# Side chains at the interface of a NusG family protein and a minibinder

Our target was a transcription termination/antitermination NusG family protein from Enterobacteriaceae.

Target sequence: MKGQKQFYLLQCSPHFHQSVLLQLSRSGIAYYNPVIRTFYKRRDCSAYRGQIMPMFPGYVFVLLDFEVVHPSCFTRMKNVYGLVSFGEYPAEVPLSVINEVALLNKSNFC

Starting minibinder sequence: QSKYEKMLKMLEKMMKKMSKIYKKLKKGEKPPEDPELEKMLKKVLKAGNLGEFKINPNPKSAKEAREQMDKLEELFYRYLIILAKARLQ

Predicted starting complex, target first:
């Protein structure tokens, strides 16, 4: 039976979120990392500053086929806690959730 | 905002606890009672105004436990959407 790619949710250190994305890229793992634009006021100026941050700090959607990507690769990734799991099995993210997140993210950036 | 992030962490713990219950029931063993799981569930449902979710913190069979794990997973993703919407405001 051929494997097929499904979305899963990767948990990682929120502080090292960006370095985890780099590790995923270097490992050839497709991911979806929705971002938001946030604003904050710096104390040394009167103007607000914009910054781009993950919509879900410490969580990354990853597109995996376990016949191609062995789950042990995540145990070796620095600052990665693992996949959100349903007992022994990683929990598949429903496509409806991916679509809803994408719609929210699109409205934020357009 | 921060309360939703706290609830997501609580849901992760609940999924791990239910997974342990599932494993024991799958082996034919009786899982120990976990009153903290019911307490956590009430907090999560109240904080998100999601009282319509029907989750049994004390399943009696492996099949029932698996059904609760599926429901907790759905609730987790519901909270992700709630958090996303809150952060966009």
């Amino acid at each position: 039976m051929k494997g097929q790619k499904q979305f899963y949710l990767l948990q990682c250190s929120p502080h090292f979120h960006q370095s985890v994305l780099l590790q995923l890229s270097r490992s050839g793992i497709a991911y979806y990392n929705p971002v938001i634009r946030t604003f904050y006021k710096r104390r040394d100026c009167s103007a607000y500053r914009g910054q781009i941050m993950p919509m879900f700090p410490g969580y990354v959607f990853v597109l995996l086929d376990f016949e191609v990507v062995h789950p042990s690769c995540f145990t070796r990734m620095k600052n990665v806690y693992g996949l959100v799991s349903f007992g022994e099995y990683p929990a598949e993210v429903p496509l409806s959730v991916i679509n809803e997140v994408a719609l929210l993210n699109k409205s934020n950036f357009c | 905002q921060s309360k939703y992030e706290k609830m997501l962490k609580m849901l992760e713990k609940m999924m791990k606890k239910m997974s342990k219950i599932y494993k024991k029931l799958k082996k034919g063993e009786k899982p120990p009672e976990d009153p903290e799981l019911e307490k956590m569930l009430k907090k999560v449902l109240k904080a998100g105004n999601l009282g319509e979710f029907k989750i049994n913190p004390n399943p009696k069979s492996a099949k029932e436990a698996r059904e609760q794990m599926d429901k907790l997973e759905e609730l987790f993703y519901r909270y992700l959407i709630i958090l996303a919407k809150a952060r966009l405001q």

Every structure and every binding outcome here was predicted by computer, and none was measured.

## Along the binder's helix 3

We began with two substitutions, isoleucine 81 to tyrosine and leucine 88 to phenylalanine. The isoleucine had rested against the target's Glu100, and the leucine against its Leu104 and Asn108. The predicted effect on binding was a probable impairment, so the starting sequence remained the working design. The variant could not be placed reliably on the target. Perhaps one or both rings were too bulky, but there were no dependable contacts to check.

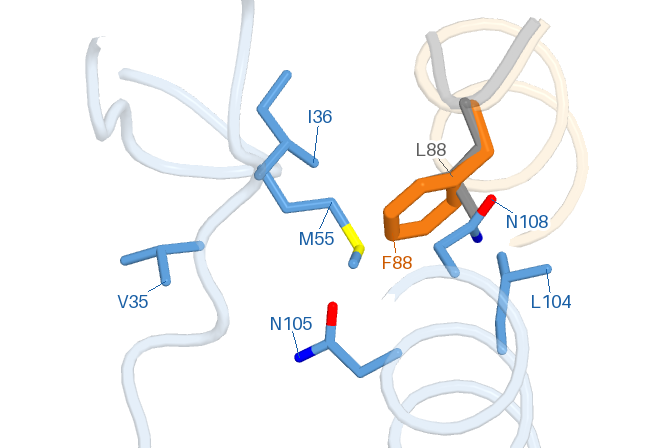
Leucine 88 to phenylalanine near the target's Ile36, Leu104 and Asn108, with the old side chain gray, the new one orange and target residues blue. In every panel, a dashed line is a polar contact in that particular model; the description keeps to bonds found in a majority of the models.

The next step changed isoleucine 81 to proline, again beside the target's Glu100, and leucine 83 to phenylalanine, where the leucine had only grazed the target's Phe56. The binder's modelled hold was essentially unchanged, and neither substitution was kept. Pro81 still met the target's Glu100, while Phe83 lay against its Phe56 and Pro57. Proline usually strains a helix, so a cost and a gain may have cancelled.

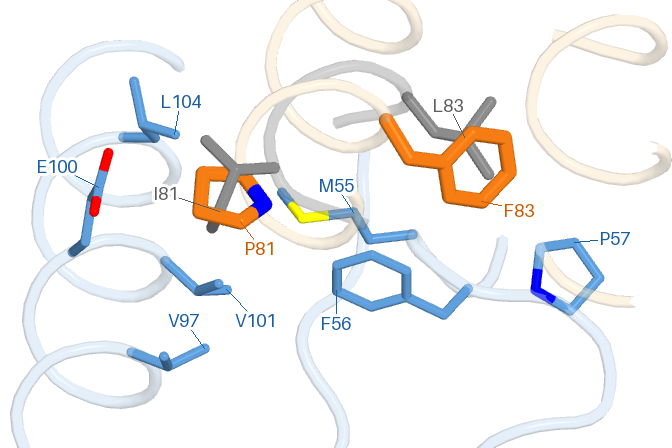
Isoleucine 81 to proline and leucine 83 to phenylalanine, with the target's Phe56, Pro57 and Glu100.

Then came lysine 85 to tyrosine. The lysine had formed a salt bridge with the target's Glu100 and leaned on its Leu104. This variant was predicted to preserve affinity, and the lysine stayed. Tyrosine gave up the bridge but kept the leucine contact, suggesting that the charge pair contributed little.

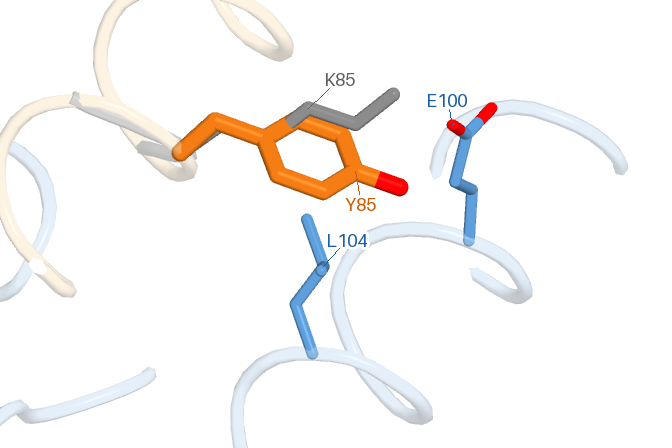
Lysine 85 to tyrosine beside the target's Glu100 and Leu104.

## Helix 1 against the target's strands and loop

On helix 1, we had leucine 8 to valine with glutamate 12 to phenylalanine. The leucine had brushed the target's Tyr59, and the glutamate had hydrogen-bonded to its Gln11 and Tyr59. The computed verdict was a probable wash, leaving the working design alone. Val8 remained a marginal contact, while Phe12 exchanged the hydrogen bonds for packing against the target's Val84, apparently an even trade.

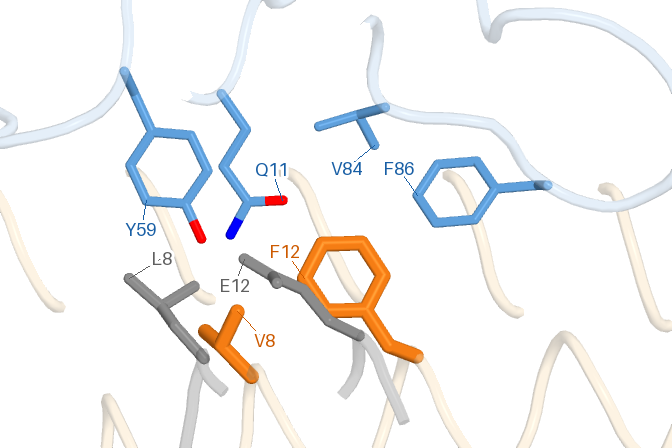
Leucine 8 to valine and glutamate 12 to phenylalanine, with the target's Gln11, Tyr59 and Val84.

Another step combined glutamate 12 to tyrosine with serine 19 to arginine. It replaced the same hydrogen-bonding glutamate, plus a serine that had skimmed the target's Gly87 and Glu88. The predicted hold stayed about the same, and the pair was set aside. Tyr12 reached the target's Val84, Phe86 and Ser85 backbone, and Arg19 bonded to its Gly87 backbone and formed a salt bridge with its Glu88. The new polar contacts may only have repaid the cost of shedding water.

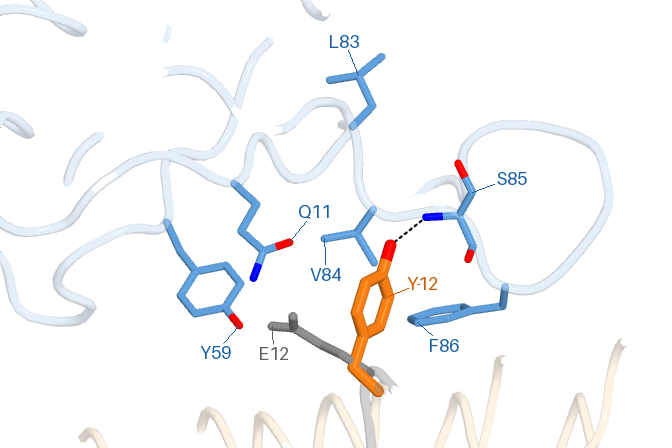
Glutamate 12 to tyrosine among the target's Gln11, Tyr59, Val84, Ser85 and Phe86.

What about serine 19 to aspartate, at that same light contact with the target's Gly87 and Glu88? The prediction classed it as affinity-preserving, and serine was retained. Aspartate simply rested on the target's Gly87. With either charge tolerated, this position seemed undemanding.

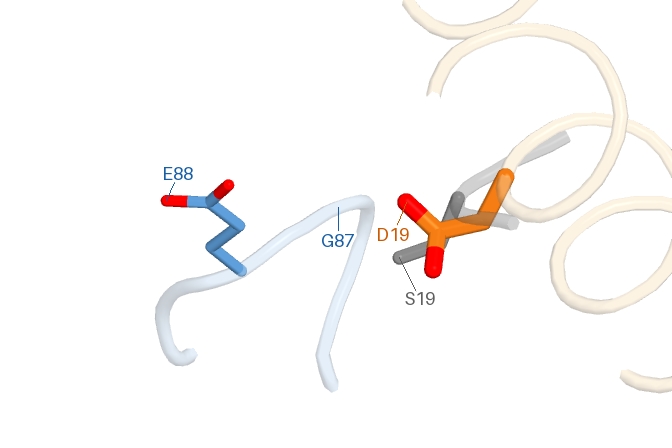
Serine 19 to aspartate beside the target's Gly87 and Glu88.

## Around the target's Leu104 and Phe86

Back on helix 3, leucine 88 to glutamine replaced the side chain lying against the target's Leu104 and Asn108. For predicted binding, it was a probable wash and was not adopted. Glutamine hydrogen-bonded to the target's Ser107, Asn108 and Leu104 backbone. This partly polar patch apparently accepted hydrogen bonds in place of hydrophobic packing.

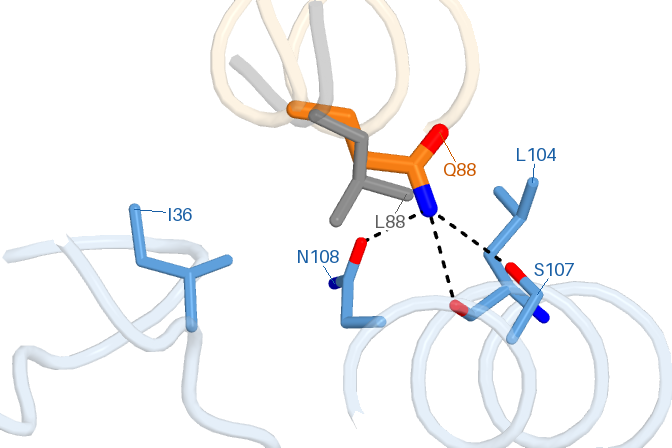
Leucine 88 to glutamine with the target's Leu104, Ser107 and Asn108.

Next was glutamate 73 to tyrosine, where the glutamate had only just reached the target's Phe86, Ala91 and Glu92. The binder's computed hold was much as before, so glutamate stayed. Tyrosine packed against those same residues and hydrogen-bonded to the target's backbone at Ala91 and Glu92. Notice that the interface looked richer; the contacts did not explain why no benefit followed.

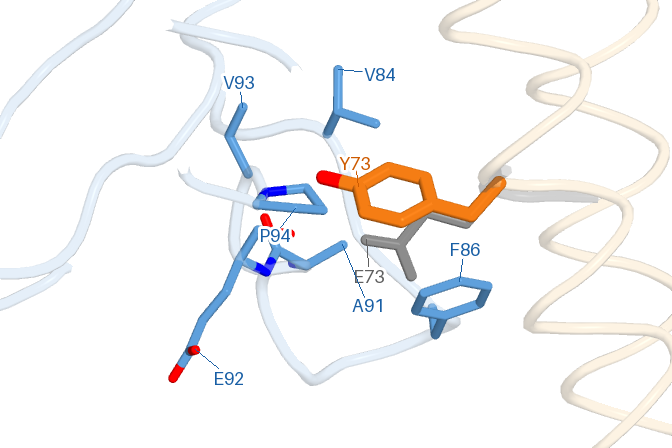
Glutamate 73 to tyrosine with the target's Phe86, Ala91 and Glu92.

The following step paired arginine 66 to asparagine with leucine 88 to methionine. The arginine had no lasting partner on the target, while the leucine touched the target's Leu104 and Asn108. The variant was expected to preserve affinity, and the working design stood. Asn66 found no partner either, and Met88 kept the contact with the target's Leu104, plausibly serving as a flexible stand-in for leucine.

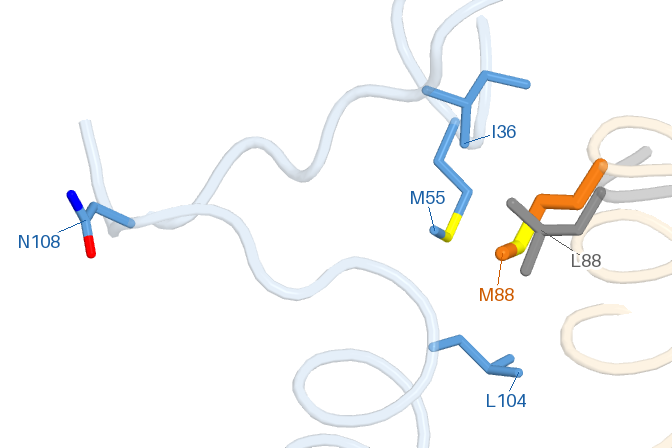
Leucine 88 to methionine near the target's Ile36, Leu104 and Asn108.

Serine 19 to histidine then arrived with lysine 85 to tryptophan. Recall that the serine skirted the target's Gly87 and Glu88, and the lysine engaged its Glu100 and Leu104. The modelled result was a probable wash, with neither carried forward. His19 settled on the target's Gly87 and Trp85 on its Leu104. Once again, the salt bridge seemed dispensable.

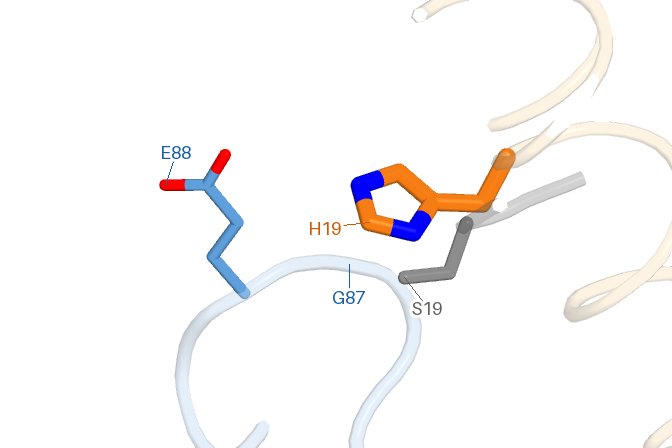
Serine 19 to histidine beside the target's Gly87 and Glu88.

## The hydrophobic surface facing helix 3

That brought us to tyrosine 77 to tryptophan. The tyrosine had sat against the target's Val93, Pro94 and Val97. In this variant the binder's predicted hold was stronger, and it became the working design. Tryptophan kept those neighbours and also reached the target's Leu9 and Phe86. The larger ring probably filled this hydrophobic patch more completely, and as the only substitution it earned the credit.

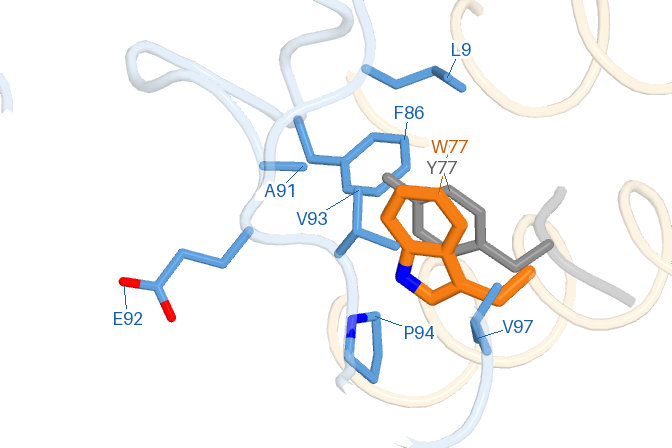
Tyrosine 77 to tryptophan among the target's Leu9, Phe86, Val93, Pro94 and Val97.

On that background came glutamate 12 to lysine and phenylalanine 76 to histidine. By now the glutamate only grazed the target's Gln11 and Val84, while the phenylalanine pressed on its Leu9, Val84 and Phe86. The pair was predicted to lower affinity and was dropped. Lys12 made only faint contacts, and His76 retained just the target's Phe86. A more polar ring on a hydrophobic surface was a plausible cause, although the charge reversal could also have mattered.

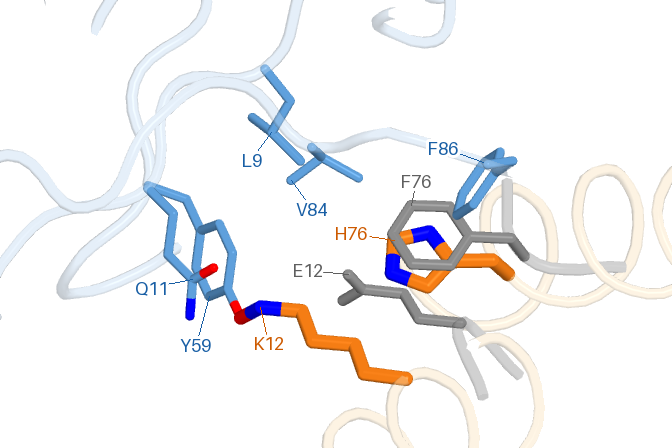
Glutamate 12 to lysine and phenylalanine 76 to histidine, with the target's Leu9, Gln11, Val84 and Phe86.

That same ring was replaced in the next step, phenylalanine 76 to valine, alongside arginine 87 to phenylalanine. The arginine had lain against the target's Ile36 and Pro57 and hydrogen-bonded to its Met55 backbone. The computed effect was a probable impairment, and a large one, so both were discarded. Val76 reached only the target's Phe86, and Phe87 packed against its Ile36, Met55 and Pro57 without the hydrogen bond. Reduced hydrophobic coverage, the missing bond or both could have been responsible.

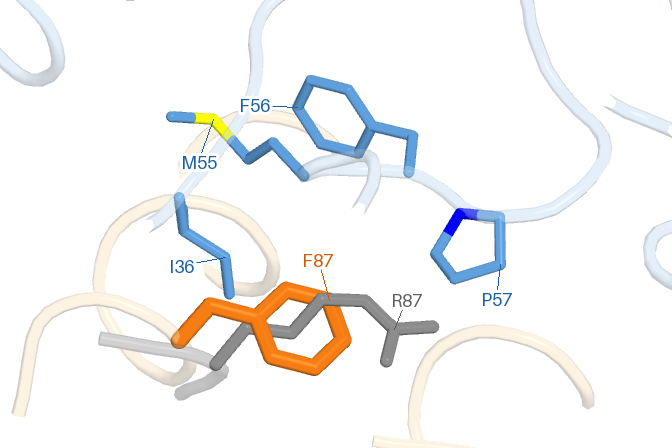
Arginine 87 to phenylalanine with the target's Ile36, Met55 and Pro57.

Isoleucine 81 to tyrosine then returned, this time with leucine 83 to isoleucine. The old residues had touched the target's Glu100 and Phe56, respectively. The modelled hold was weaker, and the working design stayed put. Tyr81 extended to the target's Leu104 and Ile83 still met its Phe56, so the contacts offered no clear explanation. Both variants containing Tyr81 had fared worse, which cast suspicion on it, though it was never tested alone.

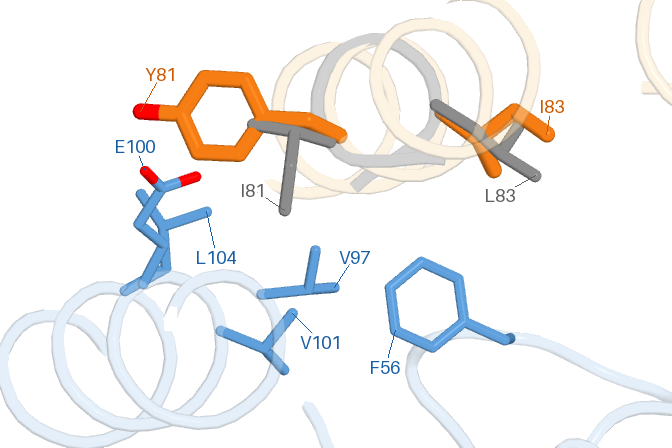
Isoleucine 81 to tyrosine and leucine 83 to isoleucine, with the target's Phe56, Glu100 and Leu104.

## The target's loops at Phe86 and Phe56

In helix 1, tyrosine 22 to phenylalanine removed a hydroxyl from a side chain with no consistent target contact. The variant was computed to be affinity-preserving, and tyrosine remained. Phenylalanine made no stable contact either, so the hydroxyl presumably had little to do with binding.

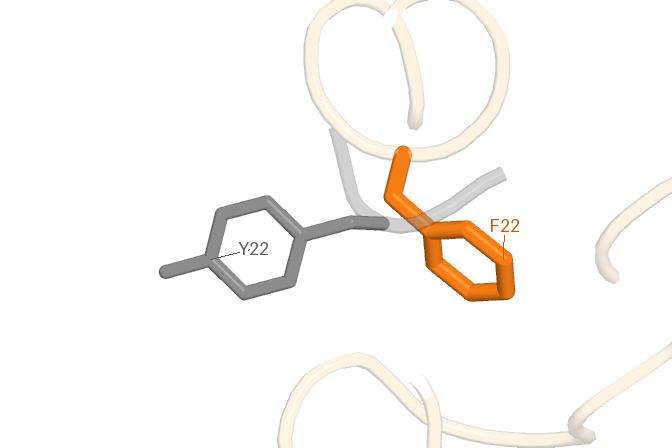
Tyrosine 22 to phenylalanine, with the old binder overlaid on the new pose and no target residue near enough to draw.

Next we had methionine 15 to histidine, together with alanine 84 to glycine in helix 3. The methionine had rested on the target's Phe86, and the alanine on its Met55 and Phe56. The prediction was a probable improvement, and both entered the working design. His15 packed against the target's Val84 and Phe86 and hydrogen-bonded to its Ser85 backbone, while the binder's Gly84 made only light contact. Elsewhere, the binder's Tyr4 bonded to the target's Met55 backbone, and its Tyr4 and Leu8 met the target's Pro57, although its Phe76 and Arg87 lost some packing. The histidine's bond may have helped, or glycine may have let the binder settle differently; this step could not separate them.

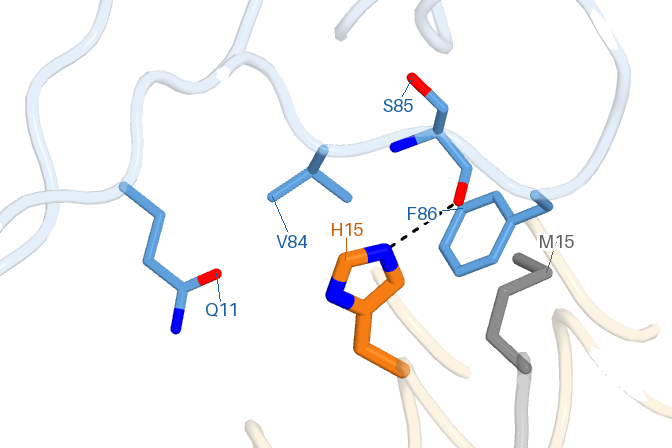
Methionine 15 to histidine near the target's Val84, Ser85 and Phe86, with the old binder overlaid on the new pose.

Methionine 18 to tryptophan changed another neighbour of the target's Phe86. The binder's expected hold was weaker, so methionine was kept. Tryptophan found no steady partner, and despite new contacts elsewhere, the binder's Tyr4 and Leu8 let go of the target's loop at Met55 and Pro57. The bulky ring may have shifted how helix 1 sat.

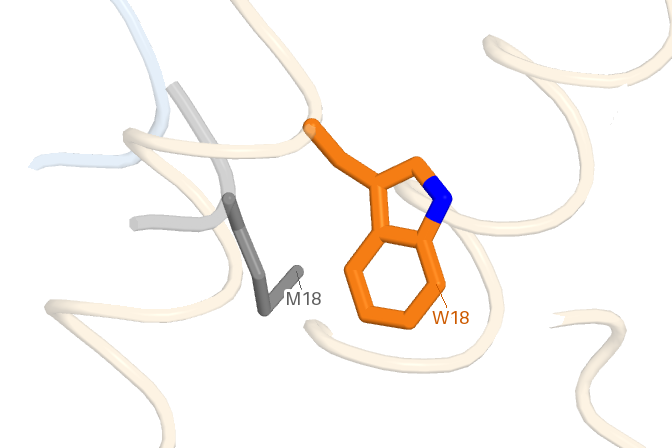
Methionine 18 to tryptophan, with the old binder superimposed on the new pose and no target residue within drawing range.

Then came leucine 11 to phenylalanine with histidine 15 to glutamine. The leucine had touched the target's Tyr59, and the histidine its Val84, Phe86 and Ser85 backbone. This variant was predicted to enhance affinity and became the working design. Phe11 spanned the target's Leu9 and Tyr59, while Gln15 preserved the bond to its Ser85 and the contact with its Phe86. The binder's Glu12 also bonded to the target's Gln11, and its Ser19 moved a backbone bond from the target's Ser85 to Gly87. Wider hydrophobic coverage with a polar anchor retained was a reasonable explanation, though neither substitution was isolated.

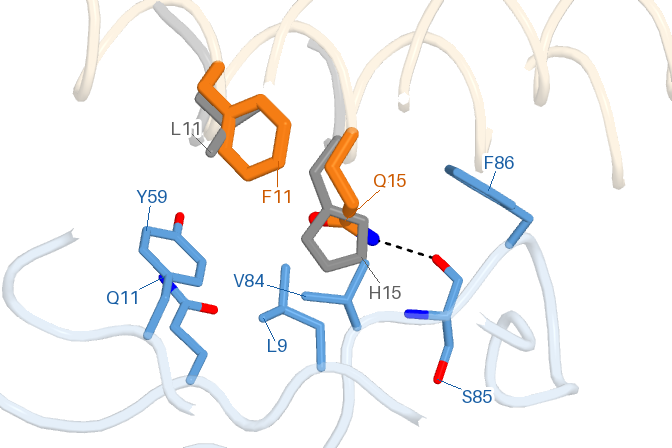
Leucine 11 to phenylalanine and histidine 15 to glutamine, with the target's Leu9, Tyr59, Ser85 and Phe86.

Over on helix 3, leucine 83 to arginine replaced a side chain lying against the target's Phe56. The modelled effect was a probable impairment, this time severe, and leucine stayed. Arginine still touched that ring, but the binder's Tyr4 lost its bond to the target's Met55, and its Leu8 parted from the target's Pro57 and Tyr59. A charge beside this hydrophobic loop probably disturbed the neighbouring fit.

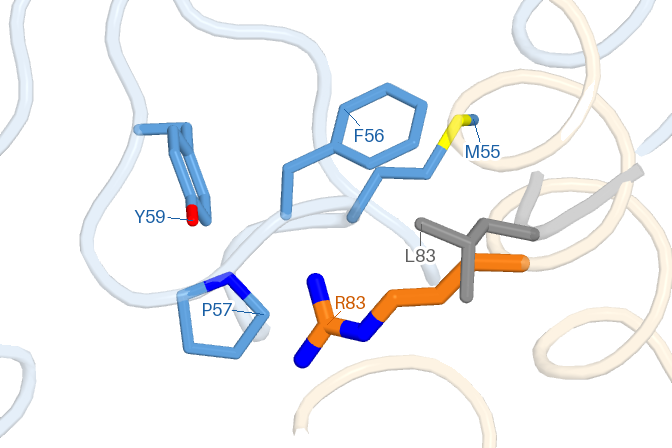
Leucine 83 to arginine with the target's Met55, Phe56, Pro57 and Tyr59.

## The interface as a whole

The best design overall carried leucine 11 to phenylalanine, methionine 15 to glutamine, tyrosine 77 to tryptophan and alanine 84 to glycine. Its predicted binding ranked far above that of the start, and its interface was modelled with confidence.

Final sequence: QSKYEKMLKMFEKMQKKMSKIYKKLKKGEKPPEDPELEKMLKKVLKAGNLGEFKINPNPKSAKEAREQMDKLEELFWRYLIILGKARLQ

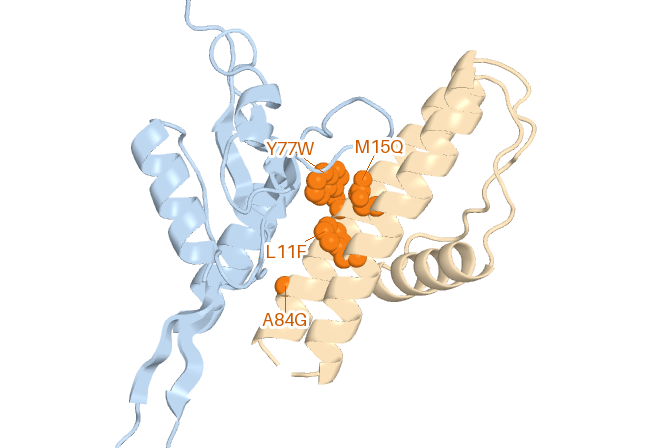
The whole final complex, with the target pale blue, the binder pale orange and the side chains that differ from the start as orange spheres.

So what did this target want? Most clearly, the predictions favored a large aromatic at binder position 77, with tryptophan covering the target's Leu9, Val93, Pro94 and Val97. Around it, the binder's Phe76 lay on the target's Val84 and Phe86, and its Leu80 and Leu83 on the target's Phe56. From paired substitutions, the predictions also favored phenylalanine at binder position 11, glycine at 84, and a side chain at 15 able to hydrogen-bond to the target's Ser85 backbone. The best design held the target's Met55 backbone through the binder's Tyr4 and Arg87.

The substitutions to avoid, on these predictions, were arginine at binder position 83 above all, and tryptophan at 18. Less certainly, because they came in pairs, the predictions argued against a smaller or more polar residue at binder position 76, tyrosine at 81, and giving up arginine at 87. Binder positions 19, 73 and 85 tolerated what was tried without benefiting, so the predictions favored a close fit to the target's hydrophobic surface over simply adding contacts.